The target is the molybdopterin synthase sulfur carrier subunit from Bacteroidota.

Target sequence: MAIEIVAFGKISEVTGTGLQAEGPDTTEALQQWLHNRYPALQQMRYCIAVNQQIVNSHIPLPDGAQVALLPPFSGG

Starting nanobody, numbered sequentially along the chain: QVQLVESGGGLVQPGRSLRLSCAASGYSISTKIAAWYRQAPGKQRELVASIFSSGWAVYADSVKGRFTISRDNGKNTVYLQMNSLKPEDTAVYYCNVGLNTYWGQGTQVTVSS

Folding the sequences together gives this model.
Amino acid sequence: MAIEIVAFGKISEVTGTGLQAEGPDTTEALQQWLHNRYPALQQMRYCIAVNQQIVNSHIPLPDGAQVALLPPFSGG
Amino acid sequence: QVQLVESGGGLVQPGRSLRLSCAASGYSISTKIAAWYRQAPGKQRELVASIFSSGWAVYADSVKGRFTISRDNGKNTVYLQMNSLKPEDTAVYYCNVGLNTYWGQGTQVTVSS
Repeated sequence: MAIEIVAFGKISEVTGTGLQAEGPDTTEALQQWLHNRYPALQQMRYCIAVNQQIVNSHIPLPDGAQVALLPPFSGG
Repeated sequence: QVQLVESGGGLVQPGRSLRLSCAASGYSISTKIAAWYRQAPGKQRELVASIFSSGWAVYADSVKGRFTISRDNGKNTVYLQMNSLKPEDTAVYYCNVGLNTYWGQGTQVTVSS
């Protein structure tokens, strides 16, 4: 099943606001998938959030996972 | 076939509230990301809020703290509660479910004194 992704802020100017990814089964694989498809993301700071948590480590992504791409934490 | 019908828009004064509804048919919203978008005249459509199947909600910075997205899976409906409305919130508001490319006619929100 495809991973559903929403993107906010300047990230959406690169990826669009909604996209689907097939294949990635970890957050590391998803990041690689994103960078391959949208090389400009390598020049940007962004966070991957899954299950209401910003993910700092590589974790598994189940089939049909729902992911947010968020601007980096600022102001705080 | 997916059908999304937005309603609840109107003309309101700054500082007032509106609640938008998005009724979905032909497609269950319970397992999908639902979202509200808006497009002002002459501007690009922007994502305002998303709600995940878990109930987790994420917002654009411009509306955070003022808008609340919610869902009622029993009615197959998505809501947007818009508080403390500003003239810059004036736009046609559209909902989307499951990241599909189909867009309805939207509902107009106008915030003006």

Every structure here is computed, and designs are judged better or worse by their predicted interfaces, not by measured affinities.

Our first candidate makes two substitutions in the starting nanobody, which serves as the reference: F52T and L99W. In CDR2, F52 lies against the target's V6, Q66, V67 and A68, while L99 in CDR3 rests on the target's E4. Computed binding goes down sharply, and the model cannot place the nanobody reliably. Threonine may cover too little of the patch under F52, or tryptophan may be too large at 99.

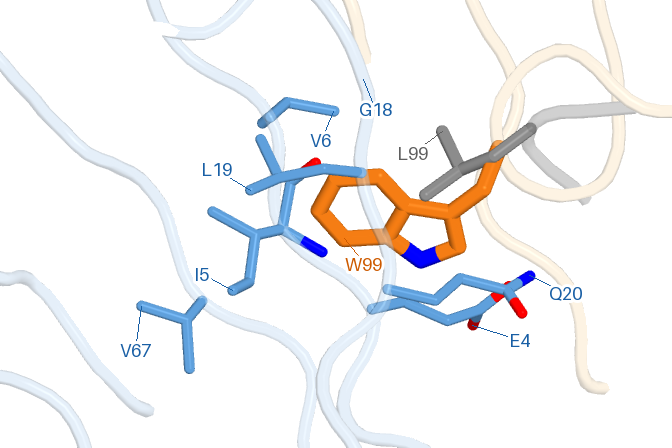
L99W overlaid on the reference pose near target E4, V6 and Q20, with the old side chain gray, the new one orange and the target blue. Here and below, any dashes link polar atoms that lie close in one sampled model; a bond that most other predictions lack is treated as absent in the text.

Next we pair S50G with L99E. The binder's S50, in CDR2, touches the target's F8, and L99 leans on E4. This candidate ranks far lower, with no dependable binding mode. Glutamate would put a negative charge beside that of E4, a plausible cause, although glycine also removes a small contact.

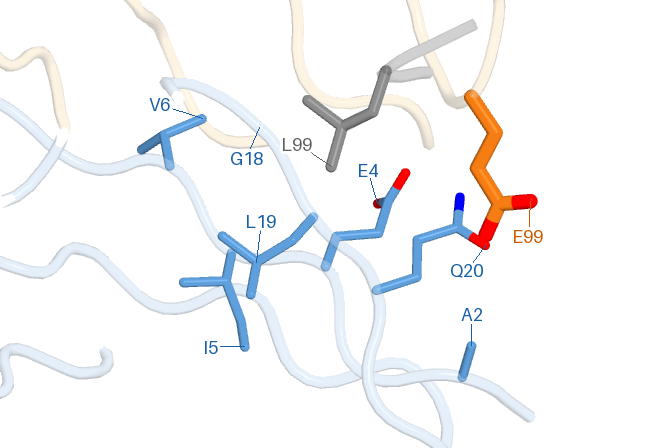
L99E overlaid on the reference pose, near target E4, V6 and Q20.

Now consider four substitutions in CDR2: S50D, F52N, S53R and Y59L. S50 meets the target's F8, F52 covers the patch around V6, S53 hydrogen bonds to Q66, and Y59 only grazes F8. The predicted effect is strongly negative, and no credible complex emerges. Aspartate and asparagine would bring polar groups onto a largely nonpolar surface, but we cannot separate their effects from the other two.

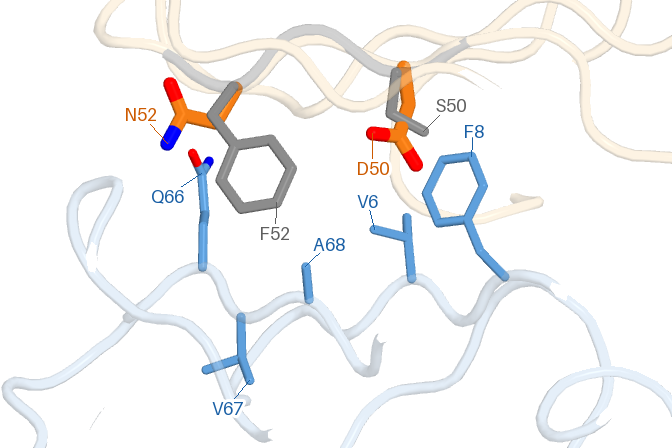
F52N and S50D overlaid on the reference pose, by target V6, F8 and Q66.

With S50V and F52T, we change just the serine touching the target's F8 and the ring lying over V6 and Q66 to A68. Predicted affinity decreases steeply, again without a trustworthy pose. F52T has now appeared with two different partners, which casts suspicion on the loss of the ring, though valine could also crowd position 50.

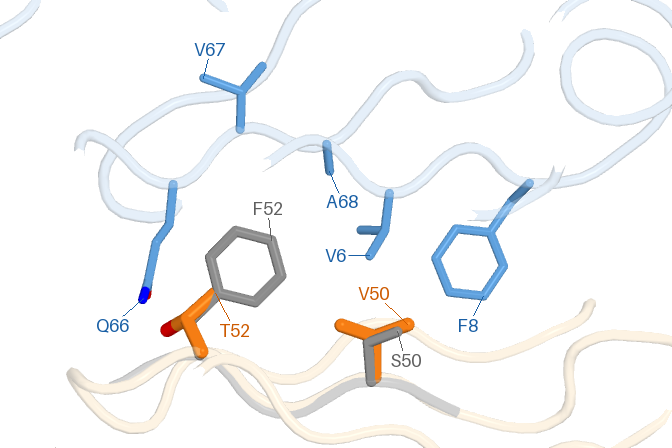
F52T and S50V overlaid on the reference pose, by target V6, F8 and A68.

Another candidate combines F52W, S53Q, S54Q and G98H. The binder's F52 and S53 both engage the target's Q66, S54 brushes Q52, and G98 in CDR3 just reaches E4 and Q20. The combination is predicted to diminish binding greatly, and the placement becomes uncertain. Every substitution adds bulk, so the surfaces may no longer fit together.

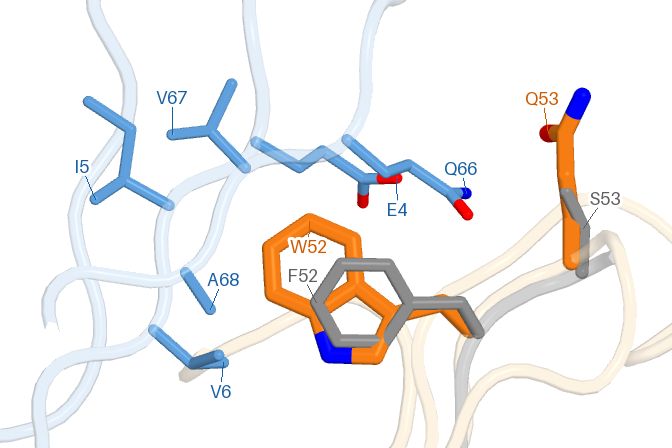
F52W and S53Q overlaid on the reference pose, near target E4, V6 and Q66.

Take S53R together with N100L. S53 holds the target's Q66 through hydrogen bonds, one from its backbone, while N100 in CDR3 has no persistent partner. Computed binding goes up, and this becomes the reference.

The binder's R53 forms a salt bridge with E4 and a hydrogen bond to the backbone of G64, and L100 settles against G18. Nearby, S54 and W56 pick up contacts with Q66, and W56 with N51, although T31 loses its bond to Q66 and I33 slips off V6 and Q66. A complementary charge and extra nonpolar contact could both contribute. S53R also appeared in the third candidate, so its presence alone is no guarantee.

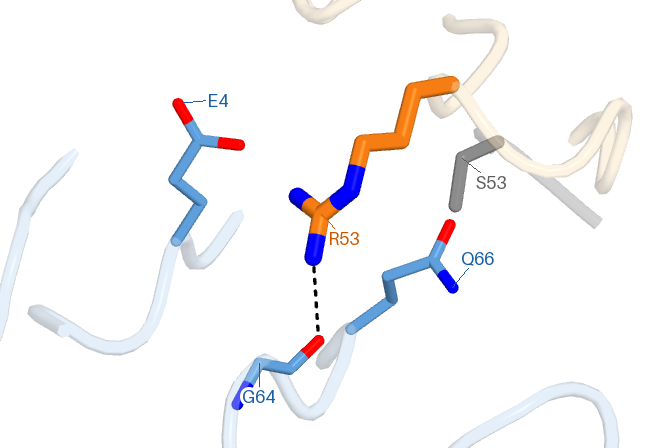
S53R with target E4, G64 and Q66.

On this background come R53N, V58I, Y59F and L99D. R53 pairs with the target's E4, V58 in CDR2 touches F8 and A68, and Y59 skims F8. L99 now spans E4, G18, L19 and Q20. The candidate ranks much lower, and its docking is unreliable. Removing a positive partner for E4 while adding a negative neighbor is a likely explanation.

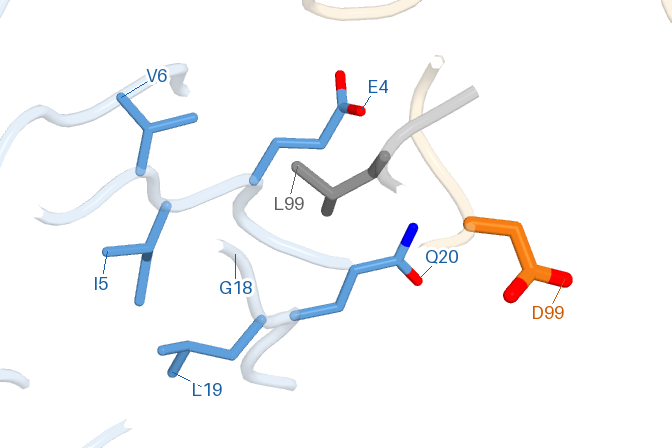
L99D among target E4, V6, G18, L19 and Q20.

We turn to I33V, S50M, F52Y and Y59H. In the reference, I33 of CDR1 lightly touches the target's E4 and V6, S50 sits on V6, F52 covers V6 and Q66, and Y59 is at the edge of F8. Predicted affinity decreases markedly, with no convincing pose. Methionine may overfill position 50, or tyrosine's hydroxyl may be hard to accommodate at 52.

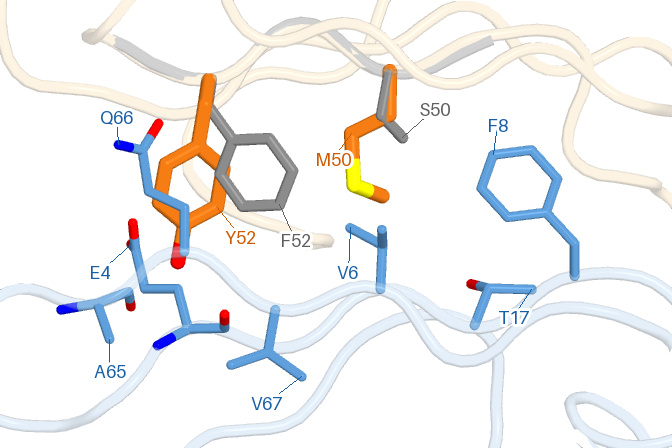
F52Y and S50M overlaid on the reference pose, near target V6, F8 and Q66.

What about V58L with L99R? V58 rests on the target's F8 and A68, and L99 on E4 and the stretch from G18 to Q20. The predicted effect is negative. R99 does make a salt bridge with E4, hydrogen bonds to the backbone of I5 and touches G18, but it gives up L19 and Q20. L58 keeps only F8, and the binder's S50, A60 and L100 each lose a contact. The new polar bonds apparently do not repay the lost packing.

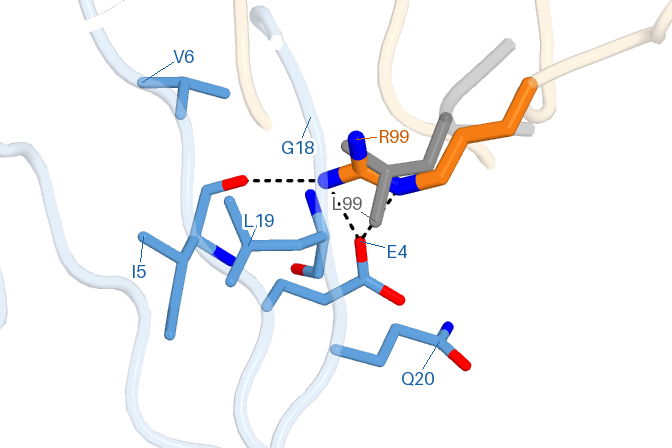
L99R with target E4, I5 and G18 to Q20.

Here we have R53K, S54T, L99F and L100F. R53 bonds to the target's E4 and G64, S54 bonds to Q66, L99 spans E4 and G18 to Q20, and L100 touches G18. Computed binding goes down a long way. T54 keeps its hydrogen bond, but K53 loses both of arginine's interactions and merely brushes Q66. F99 shifts to V6 and G18, and F100 finds no lasting contact. Lysine seems a poor stand-in here, and the rings may fit this edge less well than the leucines.

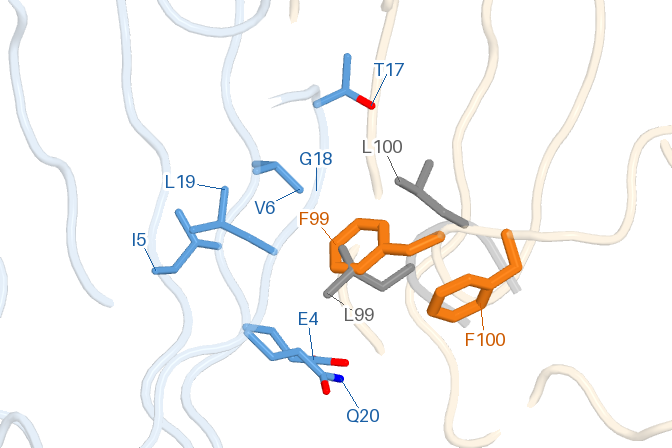
L99F and L100F beside target V6 and T17 to Q20.

The next set is T31Q, K32R, Y59T and L99V. The binder's T31 and K32, in CDR1, have no stable contacts in the reference. Y59 grazes the target's F8, and L99 covers E4 and G18 to Q20. Predicted affinity increases, and all four are carried into a new reference.

R32 lies against E4 and forms a salt bridge with it, while the backbone of Q31 bonds to Q66. The binder's I33 gains a backbone hydrogen bond to E4 and returns to V6 and Q66. V99 retains all of leucine's partners, and T59 remains marginal. S50, S54 and W56 each shed a contact. The closer engagement of CDR1 probably outweighs those losses, though no single substitution can take the credit.

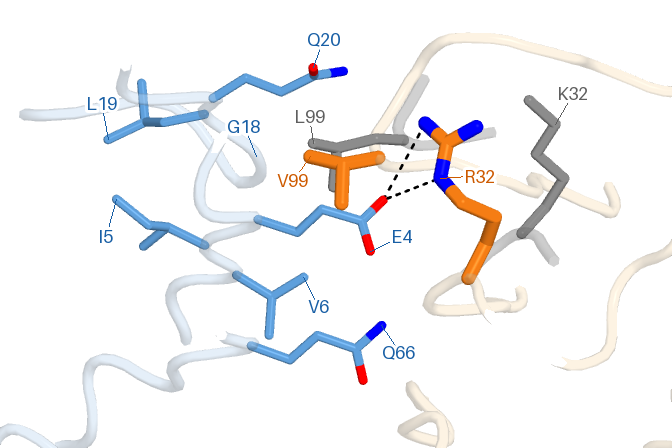
L99V and K32R with target E4, G18 to Q20 and Q66.

Now we try R32Y and L100Y, replacing the arginine paired with the target's E4 and the leucine on G18. This pair is predicted to diminish binding substantially. Y100 actually adds contacts, bonding to the backbone of G18 and touching both G18 and Q20. Y32, however, only skims E4 and Q66, so the missing salt bridge is the more apparent cost.

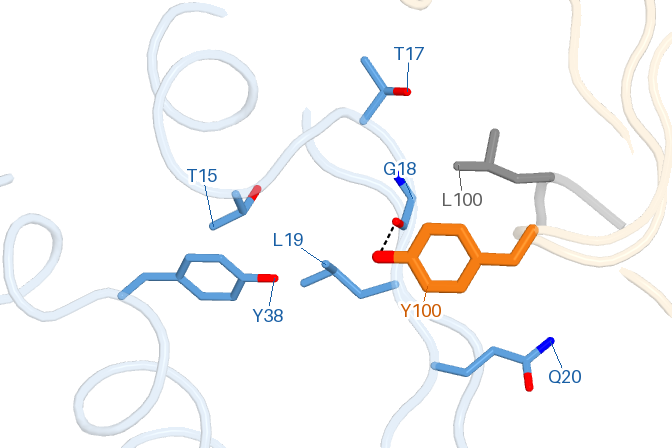
L100Y near target T17, G18 and Q20.

A related candidate has R32S with L100Y, starting from the same contacts with the target's E4 and G18. It ranks far below the reference. S32 just reaches Q66, and Y100 now hydrogen bonds to T17. The binder's A60 gains F8, but backbone bonds from I33 to E4 and from G98 to Q20 disappear. Both candidates suggest that R32 helps seat the interface, but they share Y100, which could be harmful too.

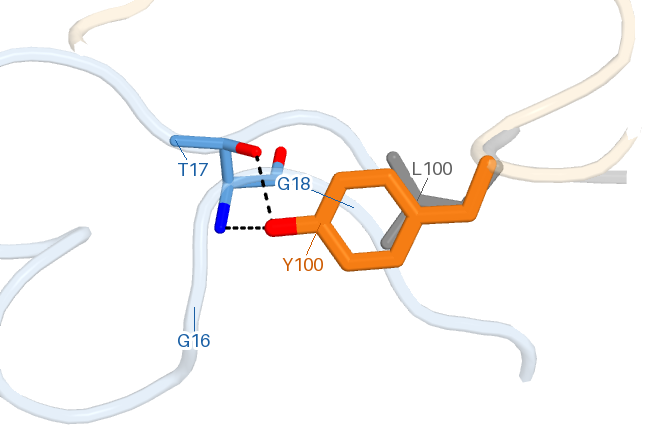
L100Y beside target G16, T17 and G18.

Consider R32K, S50Y, F52L and S54D. R32 pairs with the target's E4, S50 lightly touches V6 and F8, F52 covers V6 and Q66 to A68, and S54 brushes Q52. The predicted effect is heavily negative, leaving no reliable complex to inspect. Tyrosine may be too large for position 50, and leucine lacks the flat face of F52, but any of the four could contribute.

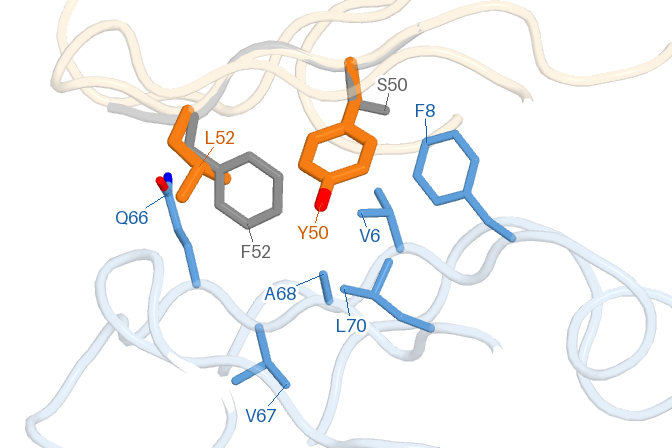
F52L and S50Y overlaid on the reference pose, near target V6, F8 and A68.

S54E and G98D introduce two acids. The binder's S54 is just within reach of the target's Q52, and G98 makes a backbone hydrogen bond to Q20. Computed binding goes down. E54 stays peripheral, near N51 and Q52, while D98 lands close to E4. R32 stops packing against E4, and I33 loses its backbone bond to it. Repulsion between the carboxylates plausibly disturbs that cluster.

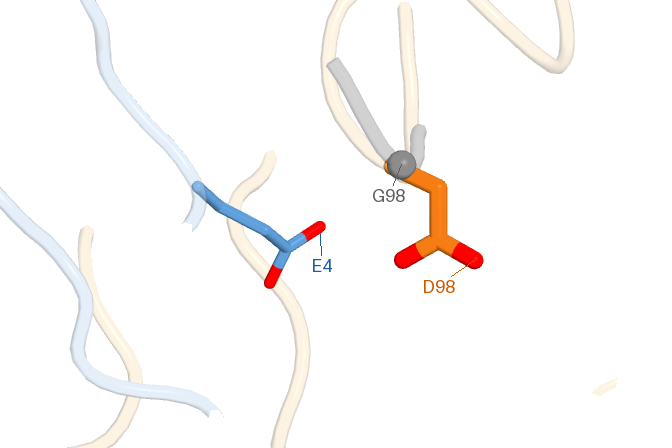
G98D and target E4.

Then come S50W, S54N, W56N and V99I. S50 and S54 make only glancing contacts, with the target's V6 and F8 and with Q52 respectively. W56, in CDR2, lies across A49, Q52 and A68, and V99 covers E4 and G18 to Q20. Predicted affinity decreases greatly, and the pose is unresolved. Crowding at 50 and lost coverage at 56 seem likelier causes than the modest change at 99.

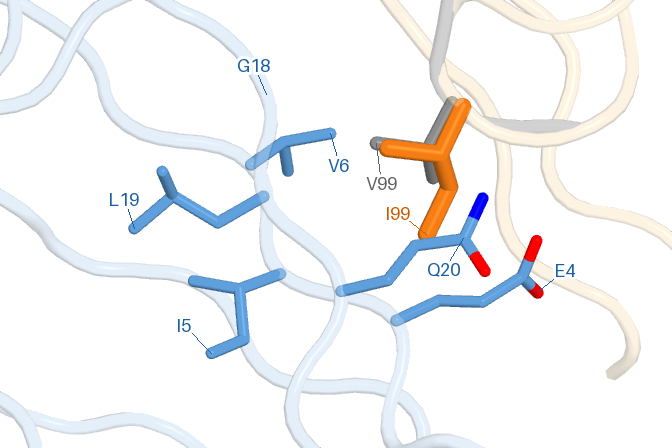
V99I overlaid on the reference pose, among target E4 and G18 to Q20.

F52H and W56N alter two aromatic residues of CDR2, which together cover the target's V6, A49, Q52 and Q66 to A68. The candidate ranks much lower, with no well-defined docking. Smaller, more polar side chains would presumably bury less of this surface.

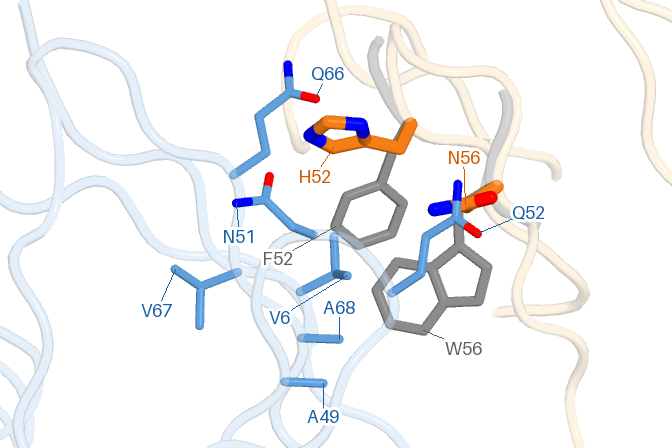
F52H and W56N overlaid on the reference pose, near target V6, A49, Q52 and A68.

We also have S28T with G98A. S28, in CDR1, has no regular contact with the target, and the backbone of G98 bonds to Q20. This pair is predicted to boost binding, and it becomes the reference. T28 still has no partner, A98 keeps the bond to Q20, and the binder's A60 gains contact with F8. Those contacts do not clearly explain the gain. Alanine might steady CDR3 by restricting its backbone, but that is conjecture.

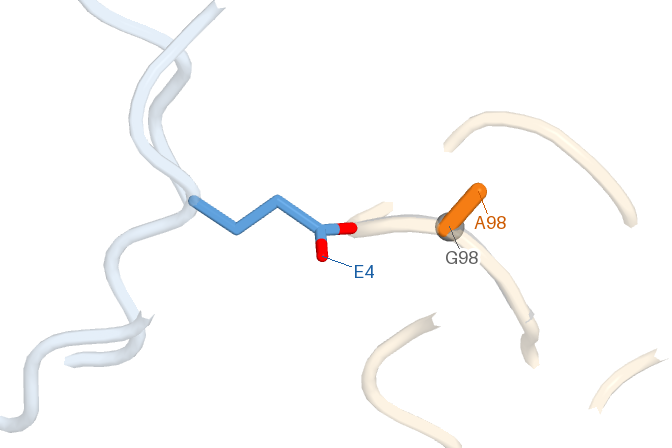
G98A and target E4.

That candidate is the best overall. It carries S28T, T31Q, K32R, S53R, Y59T, G98A, L99V and N100L, ranks far higher than the starting nanobody, and has a confidently predicted interface.

Final sequence: QVQLVESGGGLVQPGRSLRLSCAASGYTISQRIAAWYRQAPGKQRELVASIFRSGWAVTADSVKGRFTISRDNGKNTVYLQMNSLKPEDTAVYYCNVAVLTYWGQGTQVTVSS

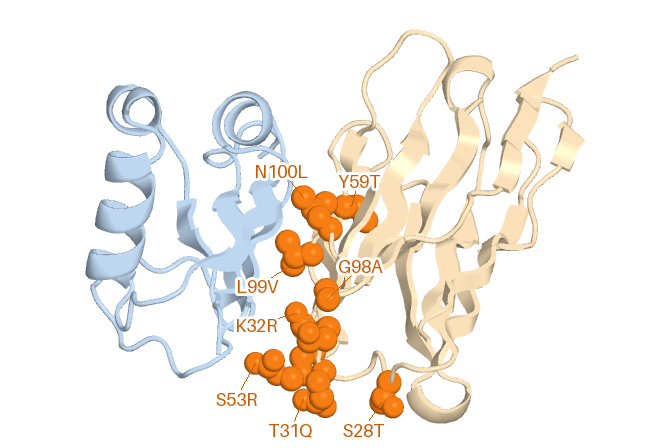
The final complex, with the target pale blue, the binder pale orange and side chains that differ from the start as orange spheres.

So what does this target want from a binder? The predictions favor aromatic cover over its exposed strands, with the binder's F52 on V6 and Q66 to A68, and W56 on A49, Q52 and A68. I33 adds nonpolar contact at V6, while L47, V58 and A60 surround F8, and framework Y37 hydrogen bonds to T17. They also favor keeping the small serine at 50. Every candidate that changes 50, 52 or 56 ranks far lower, though each carries other substitutions too.

Around the target's E4, the predictions favor arginine at binder position 32. R53 ends up bonding to the backbone of G64 and lying against Q66, while the backbones of 31 and 53 both bond to Q66. Along the target's G18 to Q20, the preference is for compact aliphatic residues in CDR3: A98, V99 and L100, with T101 adding a hydrogen bond to Q20.

The changes to avoid, on these predictions, are acids at 98 or 99 near E4, aromatic rings at 98 to 100, and trading broad packing for an extra salt bridge.